Varying an antibody against a DNA repair methyltransferase

The target is a methylated-DNA--[protein]-cysteine S-methyltransferase from the Parcubacteria group, or possibly one domain of it. Enzymes of this family repair DNA by moving a stray methyl group onto one of their own cysteines.

Target sequence: MEKEISFTERVQHLVRKIPSGETRSYKEVAIAAGSPGAARAVGTIMRNNYIPDIPCHRVVRSDGNVGGYNRGGTSRKEELLKKEGVDI

The binder is an antibody Fv, and it starts as: VH: QITLKESGPTLVKPTQTLTLTCTVSGFSLTDYAVHWIRQPPGKALEWLGVISGVGLKNYNAAFMSRLTITKDNSKNQVVLTMNNMDPVDTATYYCARDNFLLGAFDYWGQGTLVTVSS VL: DIQMTQSPSSLSASVGDRVTITCKASQDIRDLLAWYQQKPGKAPKLLIYDASKRHTGVPDRFSGSGYGTDFTFTISSLQPEDIATYFCQQGYSKPLTFGQGTKLEIK

A model of the two together, with the target as the first chain:
Amino acid sequence: MEKEISFTERVQHLVRKIPSGETRSYKEVAIAAGSPGAARAVGTIMRNNYIPDIPCHRVVRSDGNVGGYNRGGTSRKEELLKKEGVDI
Amino acid sequence: QITLKESGPTLVKPTQTLTLTCTVSGFSLTDYAVHWIRQPPGKALEWLGVISGVGLKNYNAAFMSRLTITKDNSKNQVVLTMNNMDPVDTATYYCARDNFLLGAFDYWGQGTLVTVSS
Amino acid sequence: DIQMTQSPSSLSASVGDRVTITCKASQDIRDLLAWYQQKPGKAPKLLIYDASKRHTGVPDRFSGSGYGTDFTFTISSLQPEDIATYFCQQGYSKPLTFGQGTKLEIK
Repeated sequence: MEKEISFTERVQHLVRKIPSGETRSYKEVAIAAGSPGAARAVGTIMRNNYIPDIPCHRVVRSDGNVGGYNRGGTSRKEELLKKEGVDI
Repeated sequence: QITLKESGPTLVKPTQTLTLTCTVSGFSLTDYAVHWIRQPPGKALEWLGVISGVGLKNYNAAFMSRLTITKDNSKNQVVLTMNNMDPVDTATYYCARDNFLLGAFDYWGQGTLVTVSS
Repeated sequence: DIQMTQSPSSLSASVGDRVTITCKASQDIRDLLAWYQQKPGKAPKLLIYDASKRHTGVPDRFSGSGYGTDFTFTISSLQPEDIATYFCQQGYSKPLTFGQGTKLEIK
């Protein structure tokens, strides 16, 4: 029996790989994690994440809007992305 | 199946604007970020910038005053515009697909050599 | 910017030899490092990602290791078709940066 990595763990691993200065959508994360229809579940995982080294602020909505952020709201998320050089 | 191809002028005069088009096939530009990378003759590759699947951009600070990257998802095209070209900008220009799962560039265009001279 | 320094810049070896190339990052990049092969006049080809994982279809003789700042790329038994330039790339932060490359030749 092969040992399975949970969907949550796959999402966290992928988000950890997003370089400073780049973004990915919730949909892109879901596709890369093997569940193309699971963008909402990715959103829930990001909202519930308090692990400091997972850069949840780098995950954005498919329409390009920054979206919410559990560590200071949309305004803090935009500030972090701008500091990383994302052209918002 | 998955392809990227750079097209545009191969000779540009100093001070002119370079426009290169990357035409992709076999994947959607809404699902993958595309990067522009250049290689001056005999030198290391230089990262120029990226446009994400959602259209957010980031540019190398060394070039950002004269770079613009745009895309048209329906035409499968990513466009690089670089103003005020100089002979030191002579290089082979590549577009490359960012494979998020790998954290690396899994497909590259063949590259196009752009020579900047009088 | 994160500087990637490769050594050696060129290397000459015989078929069947073990070849080792190193890449050093100017700061901690964890395992977010890729290795590429580039043959003359061609685009780069991905060989190794996440420092040690082979990309699909890459022969077993190619391997990578390292974490943090010091990384090693190895060809366990050099083949004639391995003549190329090899380079590393960090995927940790913008601007994404590349090593200067190692030109590999057969004696």

The site on the target spans helices and loops, mainly from L14 to A32, V60 to G64 and E84 to D87. Antibody residues are labelled heavy or light, and numbering runs sequentially along each chain. Every structure and binding effect here is inferred by computation, and none has been measured. Each round makes one mutation in the parent, the best design so far.

Round 1 makes light L32H in CDR-L1. The starting antibody cannot be placed reliably on the target, so the leucine's contacts are unknown. The mutation is predicted to be advantageous, and this variant becomes the parent. The histidine rests against target K17, where a polar ring may suit the charged lysine better than a purely greasy side chain does.

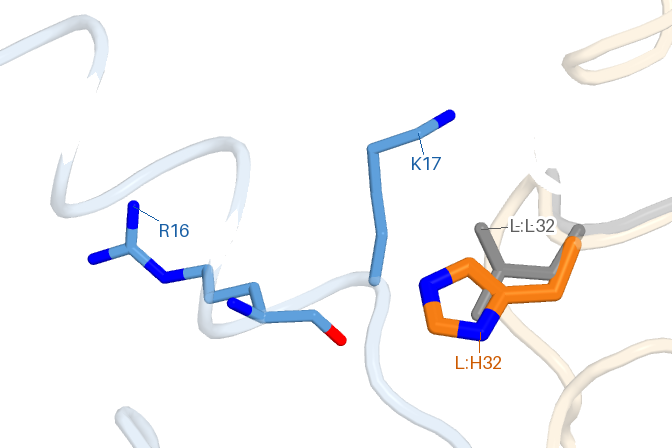
Light L32H beside target R16 and K17, with the old side chain gray, the new one orange and target residues blue. Here and below, any dashes link polar atoms that lie close in one sampled model; the discussion ignores those that don't recur across predictions.

Round 2 tries light S93R, at a CDR-L3 serine that lies against target S20. By the model, the variant is less likely to bind, and the parent stays. No dependable pose emerges, perhaps because a long, charged arginine fits poorly so close to the target's loop.

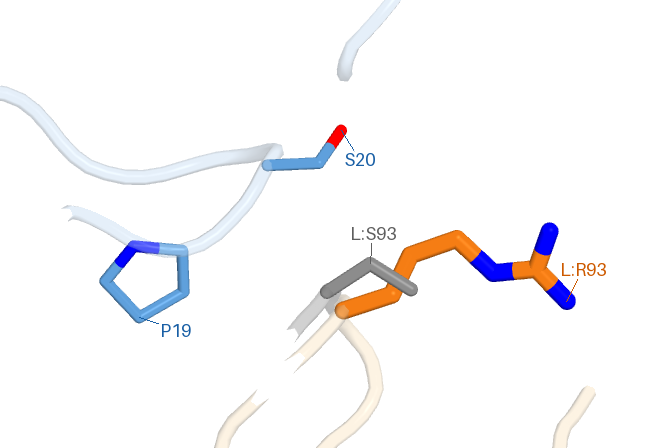
Light S93R with target P19 and S20.

In the same CDR, round 3 makes light G91Y, where the glycine only grazes target K17 and P19. This is predicted to be severely damaging and is dropped. The antibody no longer has a clear placement. The ring may have nowhere to go, or the loop may need glycine's backbone freedom.

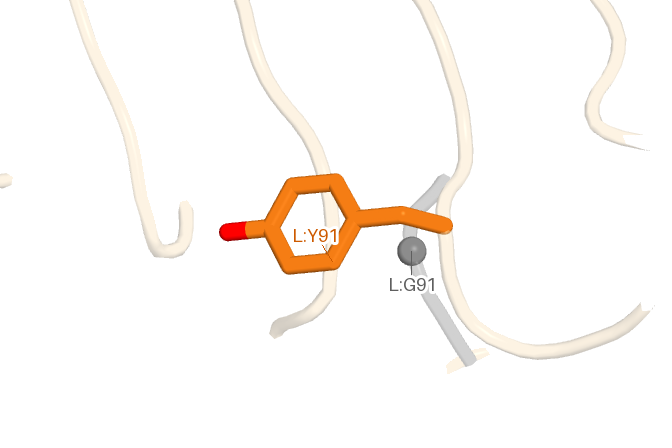
Light G91Y, with no target residue near enough to be drawn.

Round 4 moves to CDR-H2 with heavy V54N, replacing a valine that sits against target S62 and G64. Binding becomes less likely, by the model, so valine stays. The variant's pose is uncertain. Asparagine is similar in size but polar, and may give up water here without finding hydrogen bonds in return.

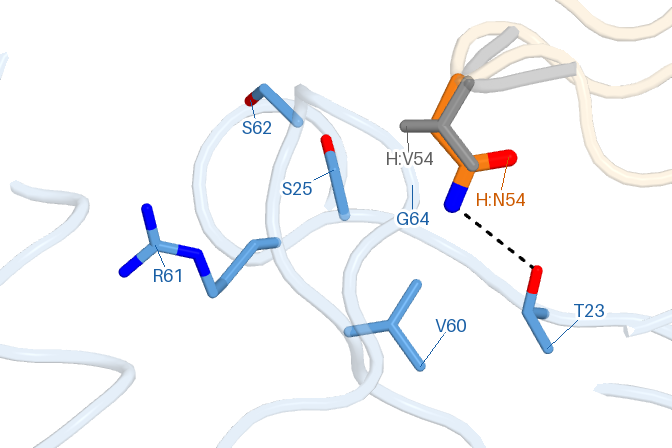
Heavy V54N among target T23, S25, V60, R61, S62 and G64.

Round 5 tests heavy F100W in CDR-H3. The phenylalanine nestles among target L14, I18, R24, E28, V29 and A32. Tryptophan is predicted to be very damaging and is discarded. With no trustworthy pose to inspect, a reasonable guess is that this largely hydrophobic pocket holds a single ring but not a fused pair.

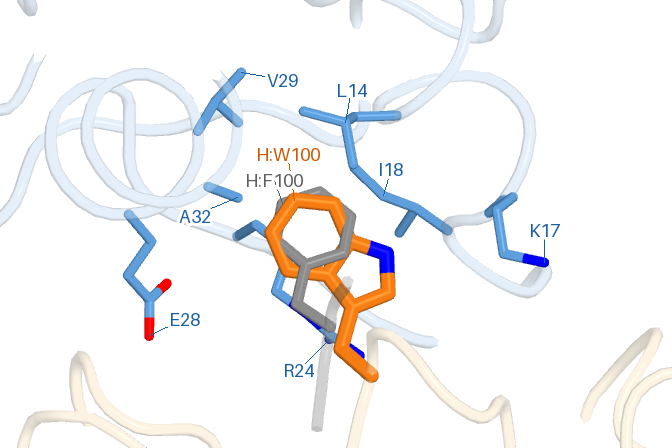
Heavy F100W among target L14, K17, I18, R24, E28, V29 and A32.

Heavy D98H, in round 6, replaces a CDR-H3 aspartate that forms a salt bridge with target R24 but also sits near the negative target E22. The mutation is predicted to be tolerated, with no real gain, and the parent stands. Histidine hydrogen bonds to target R24, so relief from repulsion may roughly offset the lost salt bridge.

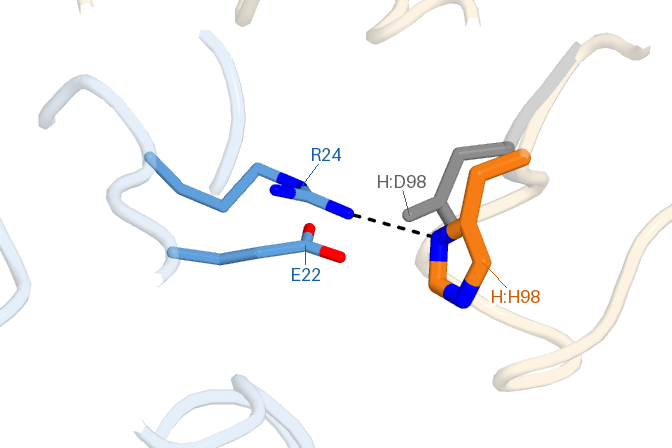
Heavy D98H with target E22 and R24.

Round 7 makes heavy G103F, at a CDR-H3 glycine that brushes target K17. The model finds this variant far less likely to bind, and it is set aside. It has no settled pose, possibly because the ring crowds the interface or reshapes the loop carrying heavy F100.

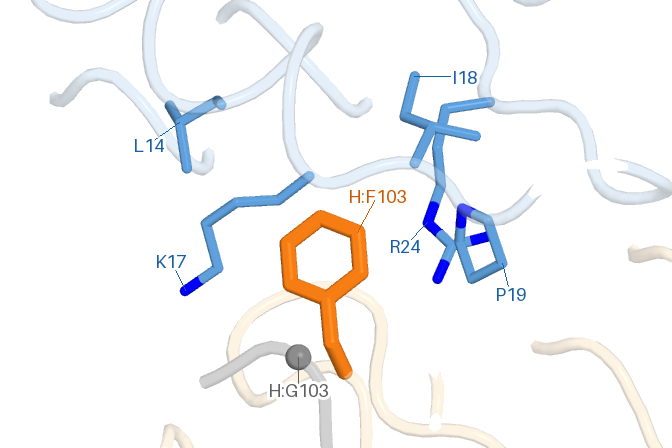
Heavy G103F with target L14, K17, I18, P19 and R24.

Round 8 brings heavy H35W to CDR-H1, where the histidine is in marginal contact with target E22. The change is predicted to be strongly damaging, and histidine remains. No reliable complex results. This position usually lies near the junction of the heavy and light domains, which tryptophan's bulk could disturb.

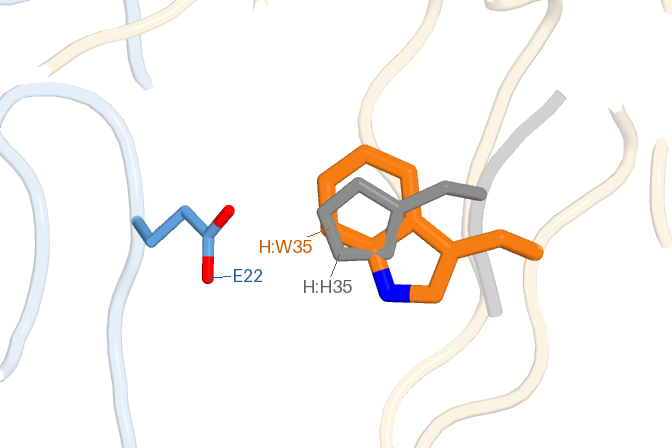
Heavy H35W with target E22.

In round 9, heavy D98T revisits the aspartate that pairs with target R24 and lies near target E22. Threonine is predicted to be advantageous and is carried forward in a new parent. It makes only faint contact with target R24, so the salt bridge appears dispensable. Since histidine also removes the negative charge without a gain, threonine's compact, branched shape probably matters too.

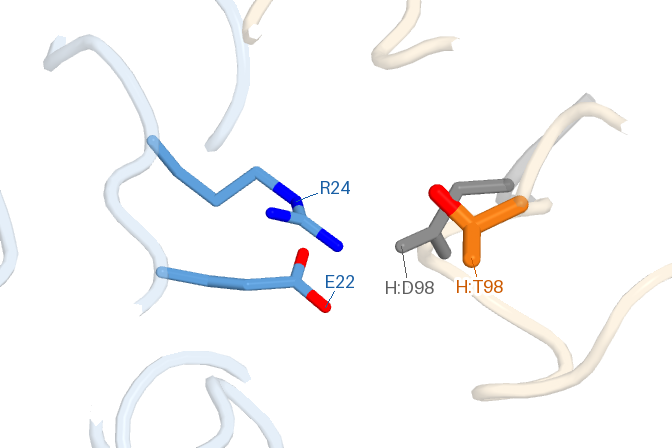
Heavy D98T with target E22 and R24.

Round 10 tries heavy Y32K, at a CDR-H1 tyrosine that just reaches target E28. By the model, binding is about as likely as before, and tyrosine is kept. Lysine's contact with target E28 is equally faint, so the opposite charges presumably gain little from each other.

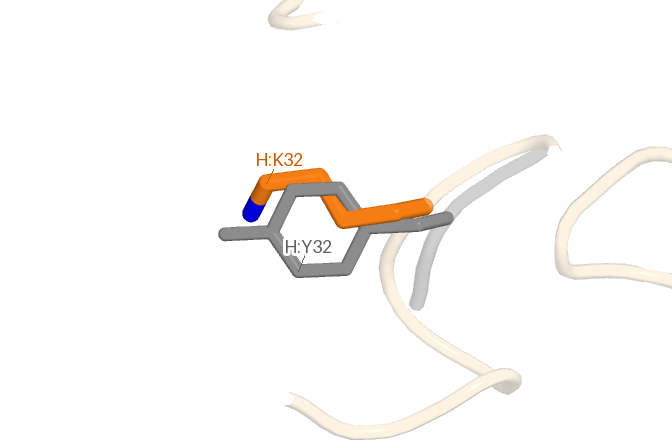
Heavy Y32K, with no target residue close enough to show.

Round 11 makes heavy H35M, again replacing the histidine that skims target E22. The variant is much less likely to bind, by the model, and the parent is unchanged. Its placement is unresolved. With both flexible methionine and bulky tryptophan faring badly, histidine's shape or hydrogen bonding may support the antibody's own structure.

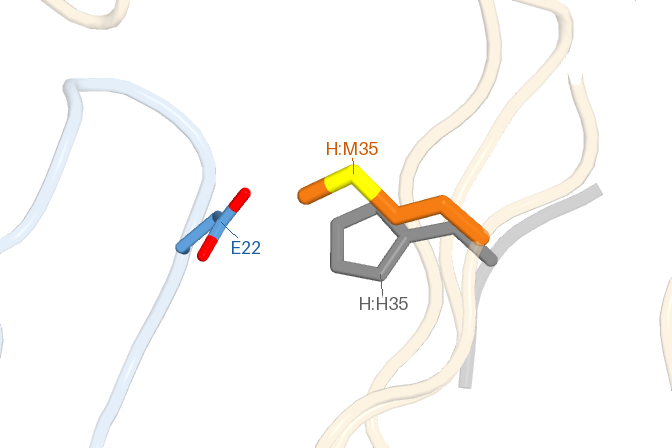
Heavy H35M with target E22.

Round 12 tests light K94N in CDR-L3. The lysine lies against target G21 and E22, forms a salt bridge with the latter, and shares a backbone hydrogen bond with target S20. The mutation is predicted to be highly advantageous, and the variant becomes the parent. Asparagine keeps the packing and backbone bond, and hydrogen bonds to target E22. Elsewhere, heavy V50 now meets target E22, while heavy N58 loses its hydrogen bond to the backbone of target E84 and light S93 no longer rests on target S20. The shorter side chain may let this target loop seat more snugly.

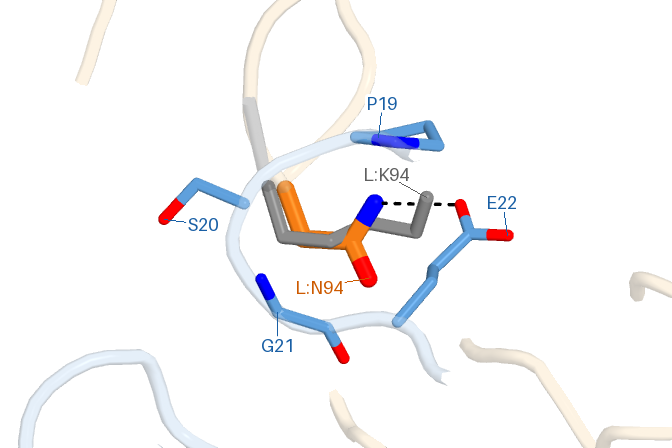
Light K94N with target P19, S20, G21 and E22.

Heavy L56F, in round 13, changes a CDR-H2 leucine that touches target T23 and V86. It is predicted to be tolerated, about level with the parent, and is not adopted. The ring keeps those contacts and also reaches target V60 and I88. The contacts do not explain why this brings no benefit.

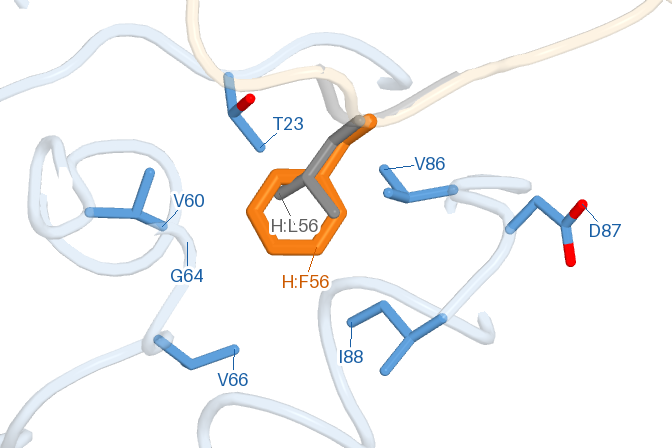
Heavy L56F among target T23, V60, G64, V66, V86, D87 and I88.

Round 14 makes heavy L101E, at a CDR-H3 leucine resting on target A32. The modelled likelihood of binding hardly moves, so leucine stays. Glutamate also rests on target A32, and light R30 is no longer close to the like-charged target R16. The position may be exposed enough to keep a charge in water.

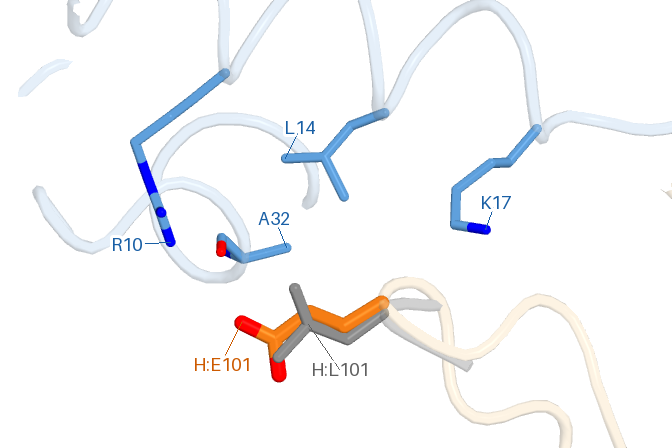
Heavy L101E with target R10, L14, K17 and A32.

Round 15 tries heavy T30K in CDR-H1, where threonine lightly touches target E28. The mutation is predicted to be neutral, and the parent is retained. Lysine finds no lasting partner on the target and probably points into solvent.

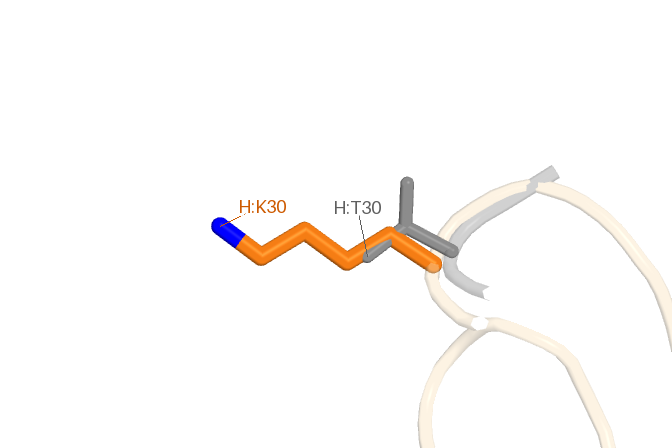
Heavy T30K, with no target residue within drawing range.

The best design is the parent from round 12, carrying light L32H, heavy D98T and light K94N. By the model, it is far more likely to bind than the start, and its interface is confidently placed.

Its sequence is: VH: QITLKESGPTLVKPTQTLTLTCTVSGFSLTDYAVHWIRQPPGKALEWLGVISGVGLKNYNAAFMSRLTITKDNSKNQVVLTMNNMDPVDTATYYCARTNFLLGAFDYWGQGTLVTVSS VL: DIQMTQSPSSLSASVGDRVTITCKASQDIRDHLAWYQQKPGKAPKLLIYDASKRHTGVPDRFSGSGYGTDFTFTISSLQPEDIATYFCQQGYSNPLTFGQGTKLEIK

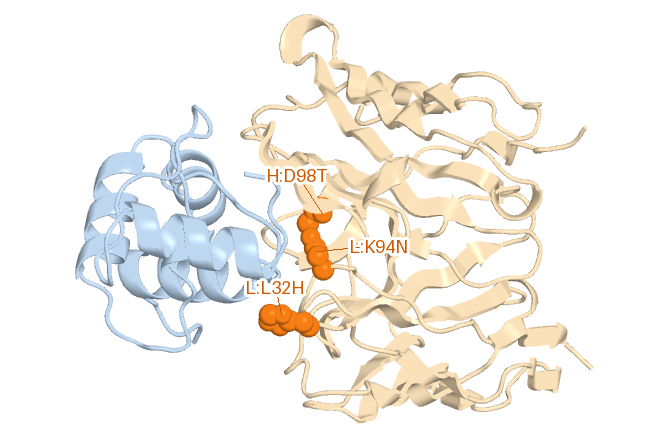
The whole final complex, with the target pale blue, the antibody pale orange and side chains that differ from the start as orange spheres.

Against this target, the predictions favor phenylalanine at heavy 100, in the pocket lined by target L14, I18 and V29, with a small hydrophobic residue at heavy 54 and leucine or phenylalanine at heavy 56. Target K17 is met by histidine at light 32 and a salt bridge from light D50. Around target E22 and R24, the model prefers compact, neutral, polar side chains, threonine at heavy 98 and asparagine at light 94, even over ones that form salt bridges. Hydrogen bonds complete the interface: light Y92 and N94 pair backbones with target S20, heavy K57 does so with target D87, heavy S52 bonds to target T23, and heavy N58 to the backbone of target G21.

The predictions argue against large rings in place of light G91 or heavy G103, tryptophan at heavy 100, tryptophan or methionine for heavy H35, asparagine at heavy 54 and arginine at light 93. The charges tried at heavy 30, 32 and 101 are predicted to be tolerated, but to add nothing.